A serine in an Asp-Ser-Leu motif marks this site, the place where carrier proteins typically receive their phosphopantetheine arm. The target is a phosphopantetheine attachment site domain from Bacteroidales, and the binder is a 125-residue nanobody. All structures and binding outcomes here come from calculation, with none observed at the bench.

Target sequence: MEELKKKLEDILDVETVNDEDVLEEFDYWDSLAILSIISMASESYKKTFKAADIRECKTIGDLCKLILN

Starting nanobody: QVQLVESGGGSVQAGGSLRLSCAASGYTDSILPMGWFRQAPGKEREGVAALLRANGLTYYADSVKGRFTVSLDNAKNTVYLQMNSLKPEDTALYYCAALTAFPGSEDETRYKRYWGQGTQVTVSA

Backbone model:
């Protein structure tokens, strides 16, 4: 969990993320972030996602549950 | 550590075409996706098109689907945006961006985003 959040902080260019944070409210929640999350999930977590899977998440907590599950 | 330089902007009449280029230099092996964003005066920046290098996965904004094509020349580390059927609404400053993955301390992977300075596209009616 903590390692995943560090990666998300980097990708979104923020200091901290919390489970309740709304993804679409981050300035850098965009196509580069989504494509990078797909790549990171495959490389670090051995999970394969489509862009739609990532876009269906609403919060940081949702995204973390998706990747770690 | 990664530098992005855009070119190919200019003025064109509606219905015309332009091709933008974004050349990456530096530690380019670390680049994951590359993409294009645009910002018109008084509007928020929006994503236009992007491409993930590893598998060729692409993204297009709904407003440009069927008109714009993103592509990559890996040998030149250059991403392109072919813009066809241009409309006055496409007038904006177009930015290239890339997101990189690199090793951090203790075997962790870190990420960083880089931006170009932008190239102006102006489409007259």
């Amino acid at each position: 969990m903590e390692e995943l959040k560090k990666k998300l902080e980097d990708i979104l260019d923020v200091e901290t993320v919390n489970d309740e944070d709304v993804l679409e409210e981050f300035d850098y929640w965009d196509s580069l972030a989504i494509l990078s999350i797909i790549s990171m999930a495959s490389e670090s977590y051995k999970k394969t996602f489509k862009a739609a899977d990532i876009r269906e998440c609403k919060t940081i907590g949702d995204l973390c549950k998706l990747i770690l599950n | 550590q990664v530098q992005l330089v855009e070119s190919g902007g200019g003025s064109v009449q509606a219905g015309g075409s332009l091709r933008l280029s974004c050349a990456a230099s530096g530690y380019t092996d670390s680049i994951l996706p590359m993409g294009w964003f645009r910002q018109a005066p008084g509007k928020e920046r929006e994503g236009v098109a992007a491409l993930l290098r590893a598998n060729g996965l692409t993204y297009y904004a709904d407003s440009v689907k069927g008109r714009f094509t993103v592509s990559l020349d890996n040998a030149k580390n250059t991403v392109y945006l072919q813009m066809n059927s241009l409309k006055p609404e496409d007038t904006a400053l177009y930015y290239c961006a890339a997101l990189t993955a690199f090793p951090g301390s203790e075997d962790e992977t870190r990420y960083k985003r880089y931006w170009g300075q932008g190239t102006q596209v102006t489409v007259s009616a």

Residues are numbered sequentially along each chain, without an antibody scheme. At the start, the binder's Pro33, Phe37, Leu52, Leu57, Tyr59 and Leu99 meet the target's Asp30 and the helix that follows it. The binder's Arg110, Tyr111, Arg113 and Trp115 reach toward the target's Asp10, Ile11 and Tyr28. Each round makes swaps in the incumbent, the leading nanobody at that point, and is judged against it.

Round 1 pairs P33R with E108T, for a large predicted loss. Pro33, in CDR1, rests against the target's Leu32, Leu35 and Ser36, while Glu108, in CDR3, only grazes target Lys6. The variant yields no reliable pose. A long, charged arginine may suit that largely nonpolar patch badly, but the swaps are not separated, and both are dropped.

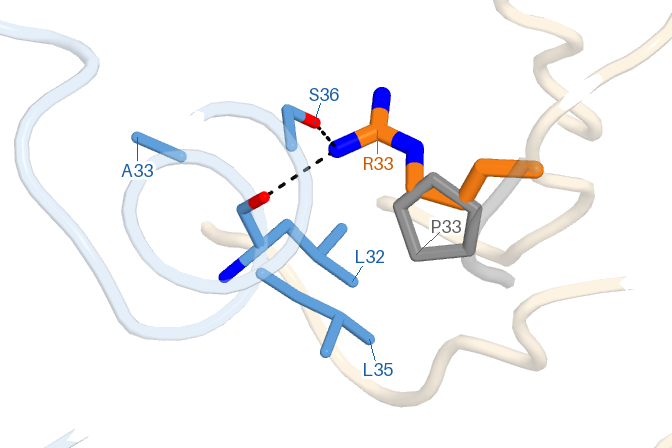
P33R near target Leu32, Ala33, Leu35 and Ser36, with the old side chain gray, the new one orange and target residues blue. Each close-up shows one of several predicted models, with close polar atoms joined by dashes; the text follows the consensus of the predictions, so the two can differ.

Round 2, D29S in CDR1, gives a much poorer predicted binder. Neither aspartate nor serine keeps a lasting contact with the target, so the contacts leave this unexplained. Asp29 stays.

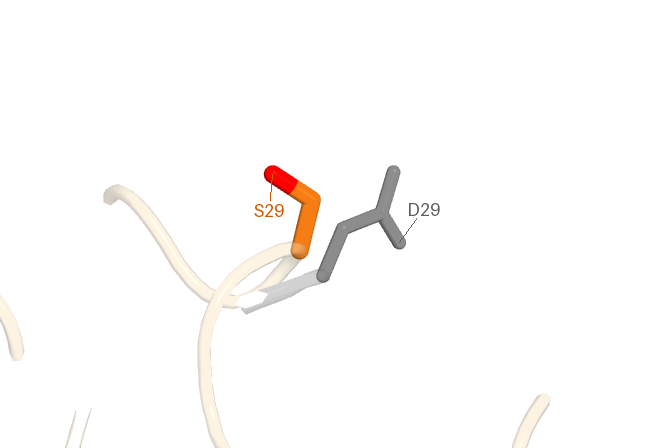
D29S, with no target residue near enough to draw.

Round 3 combines Y59L and Y111V, and the predicted effect is negative. In CDR2, Tyr59 lies against target Ser31 and Arg55; leucine keeps Ser31 but exchanges Arg55 for Leu35 and Ala51. In CDR3, Tyr111 spans target Lys7, Asp10, Ile11 and Met40. Valine keeps the backbone hydrogen bond to Asp10 but reaches neither Lys7 nor Met40. Binder Leu99 also loses target Ile11 and Ser36. Either swap could be responsible, and neither is kept.

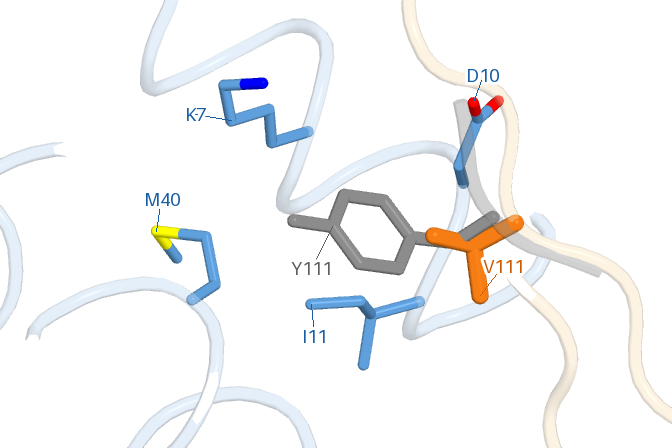
Y111V beside target Lys7, Asp10, Ile11 and Met40.

Round 4, L32K with E108R, is predicted to strengthen binding. The binder's Leu32, in CDR1, only brushes target Ser39, whereas lysine forms a salt bridge with target Glu43. Arg108 settles against target Lys6, despite their like charges. The salt bridge is the more plausible source of the gain, though neither swap is tested alone. Both enter the incumbent.

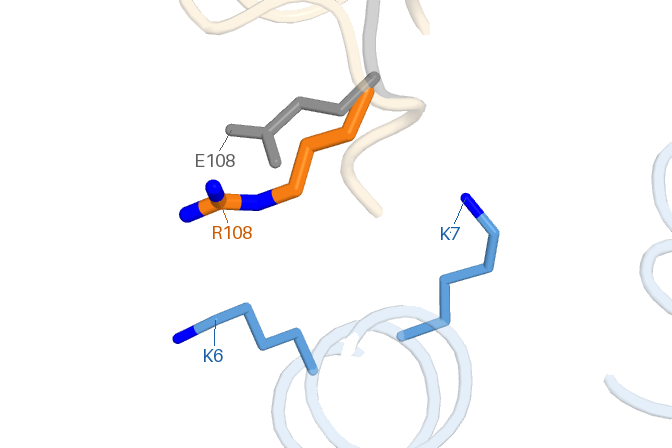
E108R beside target Lys6 and Lys7.

With Y59L and Y111K, round 5 is far less likely to bind, by the model. Leu59 touches target Ser31, Ile34, Leu35 and Ala51, but Lys111 holds none of the tyrosine's contacts. The binder also loses Leu99's contact with target Ser36, Arg108's with Lys6 and Trp115's hydrogen bond to Tyr28. A flexible, charged chain is probably a poor substitute for a ring lying on Ile11 and Met40, although Y59L may contribute. The incumbent stands.

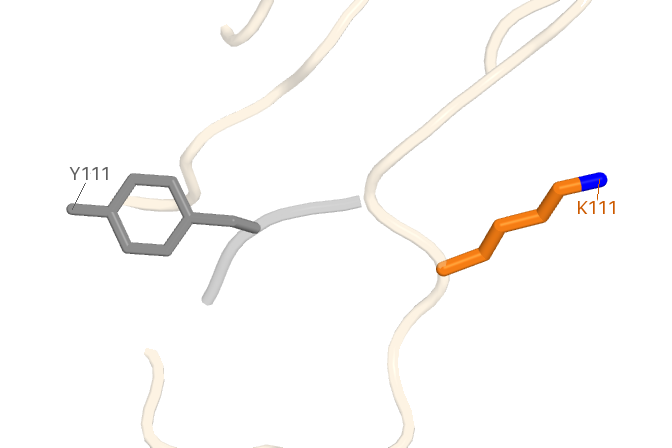
Y111K, with the old binder laid onto the new pose and no target residue close enough to show.

Round 6 tries Y59F, and predicted binding is essentially unchanged. Phenylalanine meets target Ser31 and Arg55 just as tyrosine does, suggesting that the hydroxyl adds little. Tyr59 is retained.

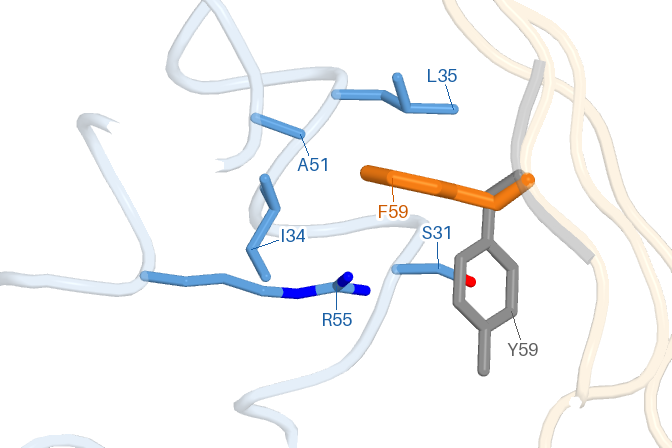
Y59F among target Ser31, Ile34, Leu35, Ala51 and Arg55.

Round 7 makes L99I in CDR3, a predicted gain. Leucine touches target Ile11, Leu32 and Ser36, and isoleucine keeps Leu32 and Ser36 while giving up Ile11. Added contact therefore cannot be the explanation; perhaps leucine's shape sits awkwardly here. Ile99 is carried forward.

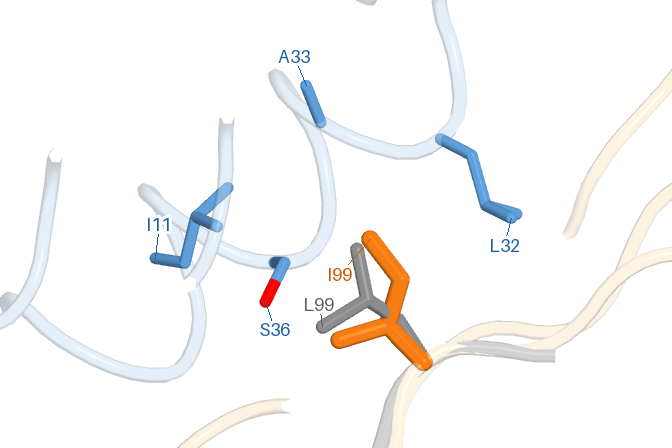
L99I near target Ile11, Leu32, Ala33 and Ser36.

Round 8, L52I in CDR2, is a poorer predicted binder. Leu52 lies against target Ser39, while isoleucine meets Leu35 and Ile38 instead, and binder Leu57 loses its own contact with Leu35. Branching closer to the backbone may displace that neighbor. Leu52 stays.

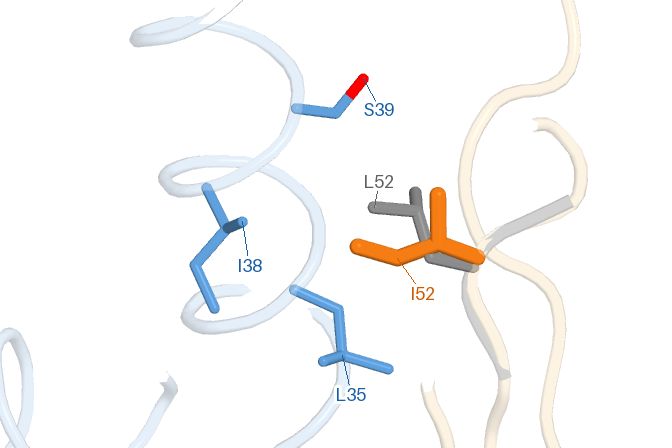
L52I beside target Leu35, Ile38 and Ser39.

In round 9, P33V leaves the binding prediction about level. Valine covers the same target Leu32, Leu35 and Ser36, though binder Leu52 slips off Ser39. A compact nonpolar side chain seems sufficient, with or without proline's ring. The incumbent keeps Pro33.

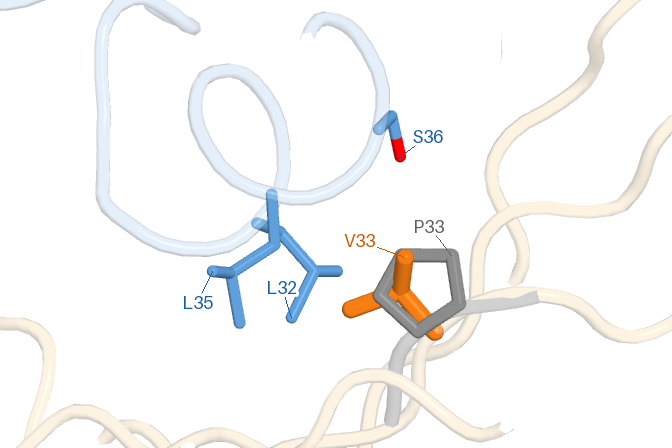
P33V against target Leu32, Leu35 and Ser36.

Round 10 brings Y59T, with a neutral predicted effect. Tyrosine here rests on target Ser31, whereas threonine only skims Ser31, Leu35 and Arg55. Binder Leu52 picks up target Leu35, which may compensate. The aromatic ring appears dispensable, but the swap is not adopted.

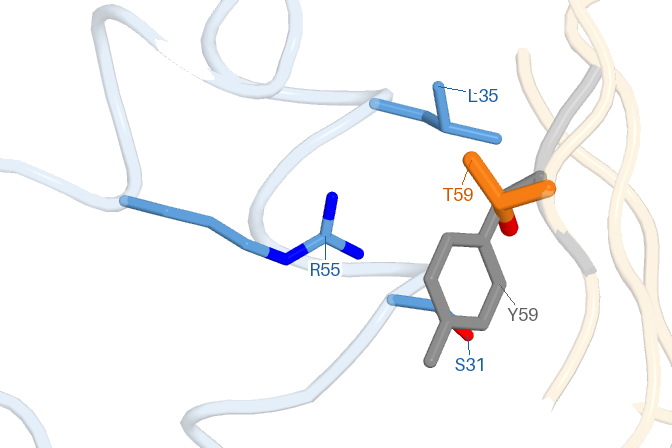
Y59T near target Ser31, Leu35 and Arg55.

Round 11, D107G with R108E, is more likely to bind, by the model. Asp107 grazes target Glu3, and Arg108 sits against target Lys6, so each faces its own kind of charge. Neither replacement holds a steady contact, but binder Thr109 gains a backbone hydrogen bond to target Lys7. Relief of repulsion or glycine's flexibility may let CDR3 settle, and the two swaps cannot be credited separately. Both are kept, returning position 108 to its starting glutamate.

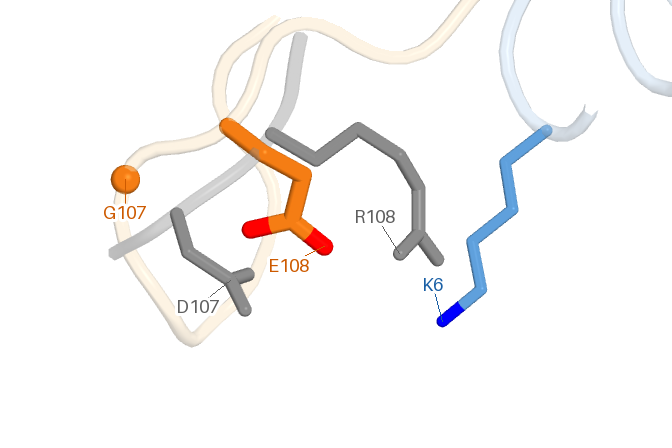
R108E and D107G near target Lys6.

For M34G with Y59S, round 12 returns a large predicted loss. Position 34, in CDR1, has only a glancing contact with target Leu32 before and after. Ser59 hydrogen-bonds to target Ser31 and Arg55, which tyrosine simply leans on, and binder Leu52 gains Leu35. These contacts do not explain the loss. Met34 usually points into a nanobody's core, so glycine may undermine the fold, but that is untested alone. Both swaps are discarded.

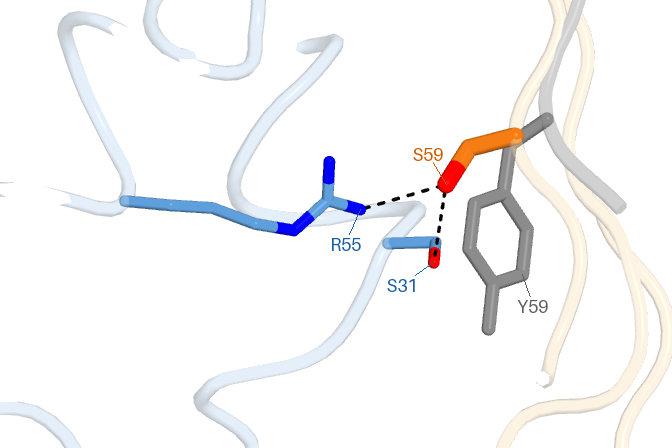
Y59S beside target Ser31 and Arg55.

Round 13, R113L in CDR3, is predicted to weaken binding sharply. Arg113 lies along target Tyr28 and Leu32 and forms a salt bridge with Asp30; leucine retains only Tyr28. Binder Trp115 loses its hydrogen bond to Tyr28, and Pro33 loses target Leu35. New contacts from binder Ala50 to target Ser31 and Leu32, and from Tyr59 to Leu35, do not make up for this. Arginine's reach and charge probably both matter, and it stays.

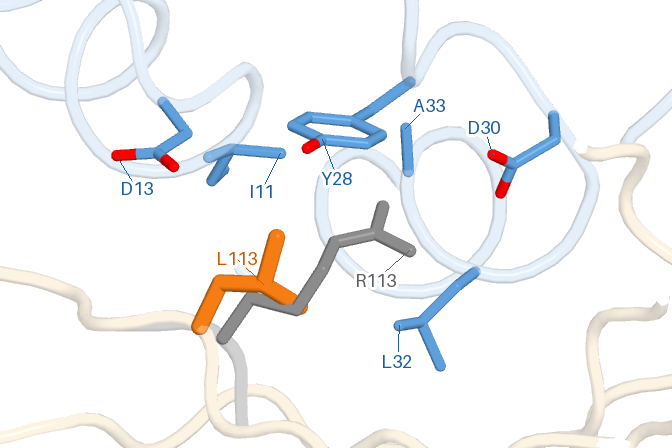
R113L among target Ile11, Tyr28, Asp30 and Leu32.

Round 14 joins M34R to A97L, and the predicted effect is strongly negative. Met34 and Ala97, at the base of CDR3, each graze target Leu32, and neither replacement keeps a stable contact. The pose moves, taking binder Arg113 off Leu32 and breaking Trp115's hydrogen bond to Tyr28. Buried charge or added bulk could distort the binding face. Neither swap is retained.

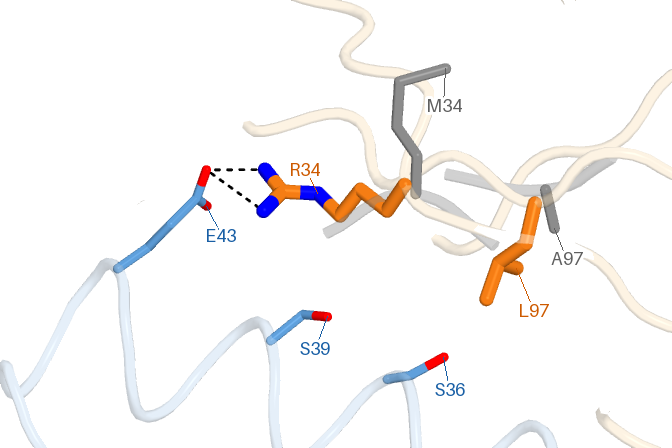
M34R and A97L, with the old binder laid onto the new pose and target Ser36, Ser39 and Glu43 drawn.

K32R, in round 15, makes no real difference to predicted binding. Arginine preserves the salt bridge with target Glu43 and also lies against that residue. Either positive side chain appears to serve, and Lys32 remains.

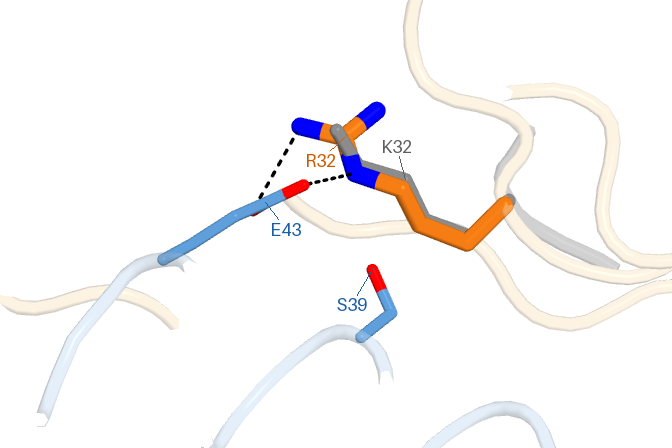
K32R near target Ser39 and Glu43.

Round 16 applies P33F and A97V, producing a much poorer predicted binder. Phe33 adds target Ser39 to proline's contacts, and Val97 presses on the target Leu32 that alanine only grazes. Binder Tyr59 gains Leu35 and a hydrogen bond to Arg55, and Arg113 bonds to the backbone of target Ile11. However, Ile99 loses target Ser36, and Trp115 its hydrogen bond to Tyr28. Extra bulk at either position may pry a close fit apart. The incumbent is unchanged.

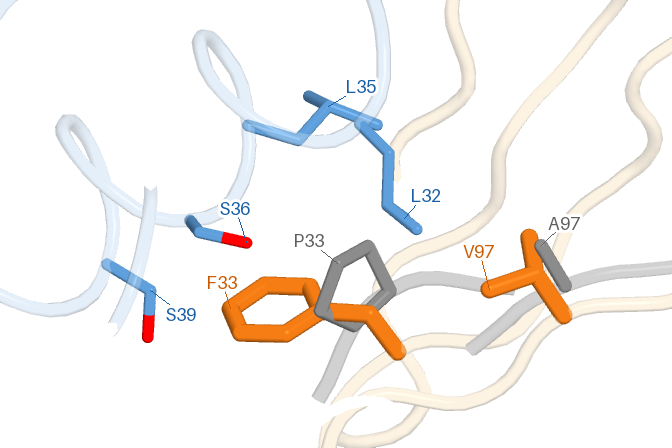
P33F and A97V beside target Leu32, Leu35, Ser36 and Ser39.

Round 17 tests Y111V alone, a large predicted loss. Valine retains target Asp10, including the backbone hydrogen bond, and Ile11, but falls short of Lys7 and Met40. Binder Thr109 loses its bond to Lys7, and Trp115 no longer rests on Tyr28. Together with rounds 3 and 5, this suggests that the broad ring bridges two target helices and steadies CDR3. Tyr111 stays.

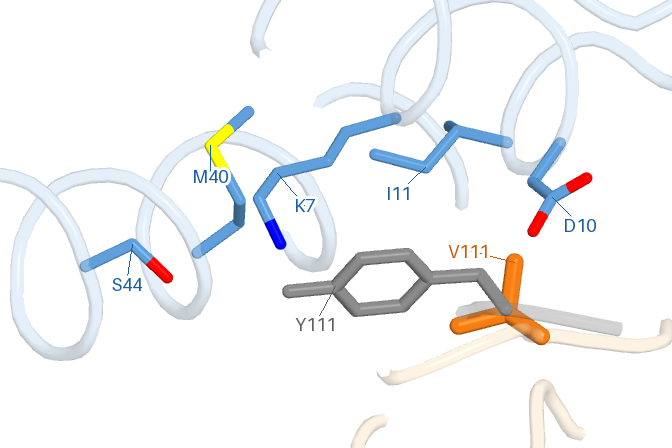
Y111V among target Lys7, Asp10, Ile11, Met40 and Ser44.

Round 18, I99A, is about as likely to bind as the incumbent, by the model. Alanine keeps target Leu32 but loses Ser36, and binder Thr109's bond to Lys7 disappears. Bulk seems unnecessary here, consistent with round 7 relieving an awkward fit. Ile99 is retained.

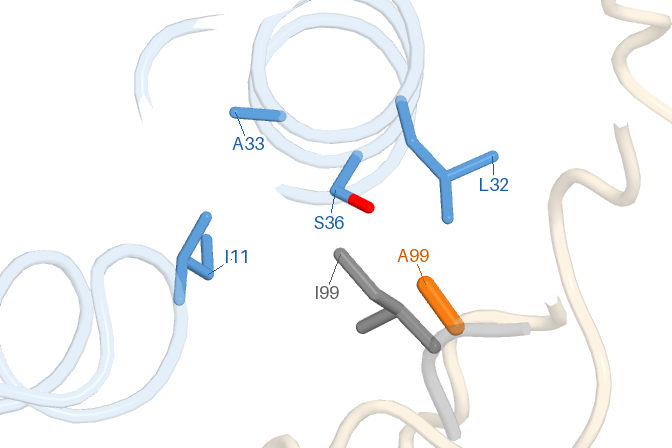
I99A near target Ile11, Leu32, Ala33 and Ser36.

The best design overall is the round 11 incumbent, carrying L32K, L99I and D107G. It is a far better predicted binder than the start, with a confidently modelled interface.

Final nanobody: QVQLVESGGGSVQAGGSLRLSCAASGYTDSIKPMGWFRQAPGKEREGVAALLRANGLTYYADSVKGRFTVSLDNAKNTVYLQMNSLKPEDTALYYCAAITAFPGSEGETRYKRYWGQGTQVTVSA

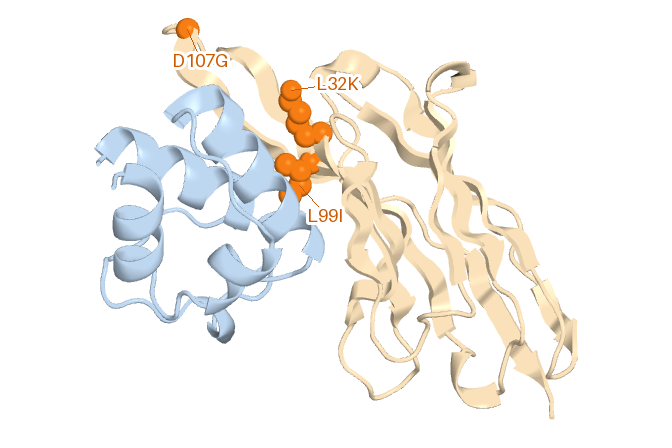
The final complex, with the target pale blue, the binder pale orange and side chains that differ from the start as orange spheres.

For this target, the predictions favor a binder with a broad aromatic at 111, spanning target Lys7, Asp10, Ile11 and Met40, and an arginine at 113, paired with target Asp30. Lysine or arginine at binder position 32 suits target Glu43. Arg110 against target Asp10, Phe37 against Asp30 and Leu32, and Arg45 and Trp115 against Tyr28 also carry the modelled interface, though none is varied.

Along the target helix bearing Leu32, Leu35 and Ser36, the predictions favor fit over size: proline or valine at binder position 33, isoleucine or alanine at 99, and leucine at 52. Position 59 accepts tyrosine, phenylalanine or threonine. They disfavor replacing binder Asp29 with serine, Tyr111 with valine or Arg113 with leucine. On the weaker evidence of paired swaps, they also argue against bulk at 33 or 97, replacing Met34, and placing like charges opposite target Glu3 and Lys6.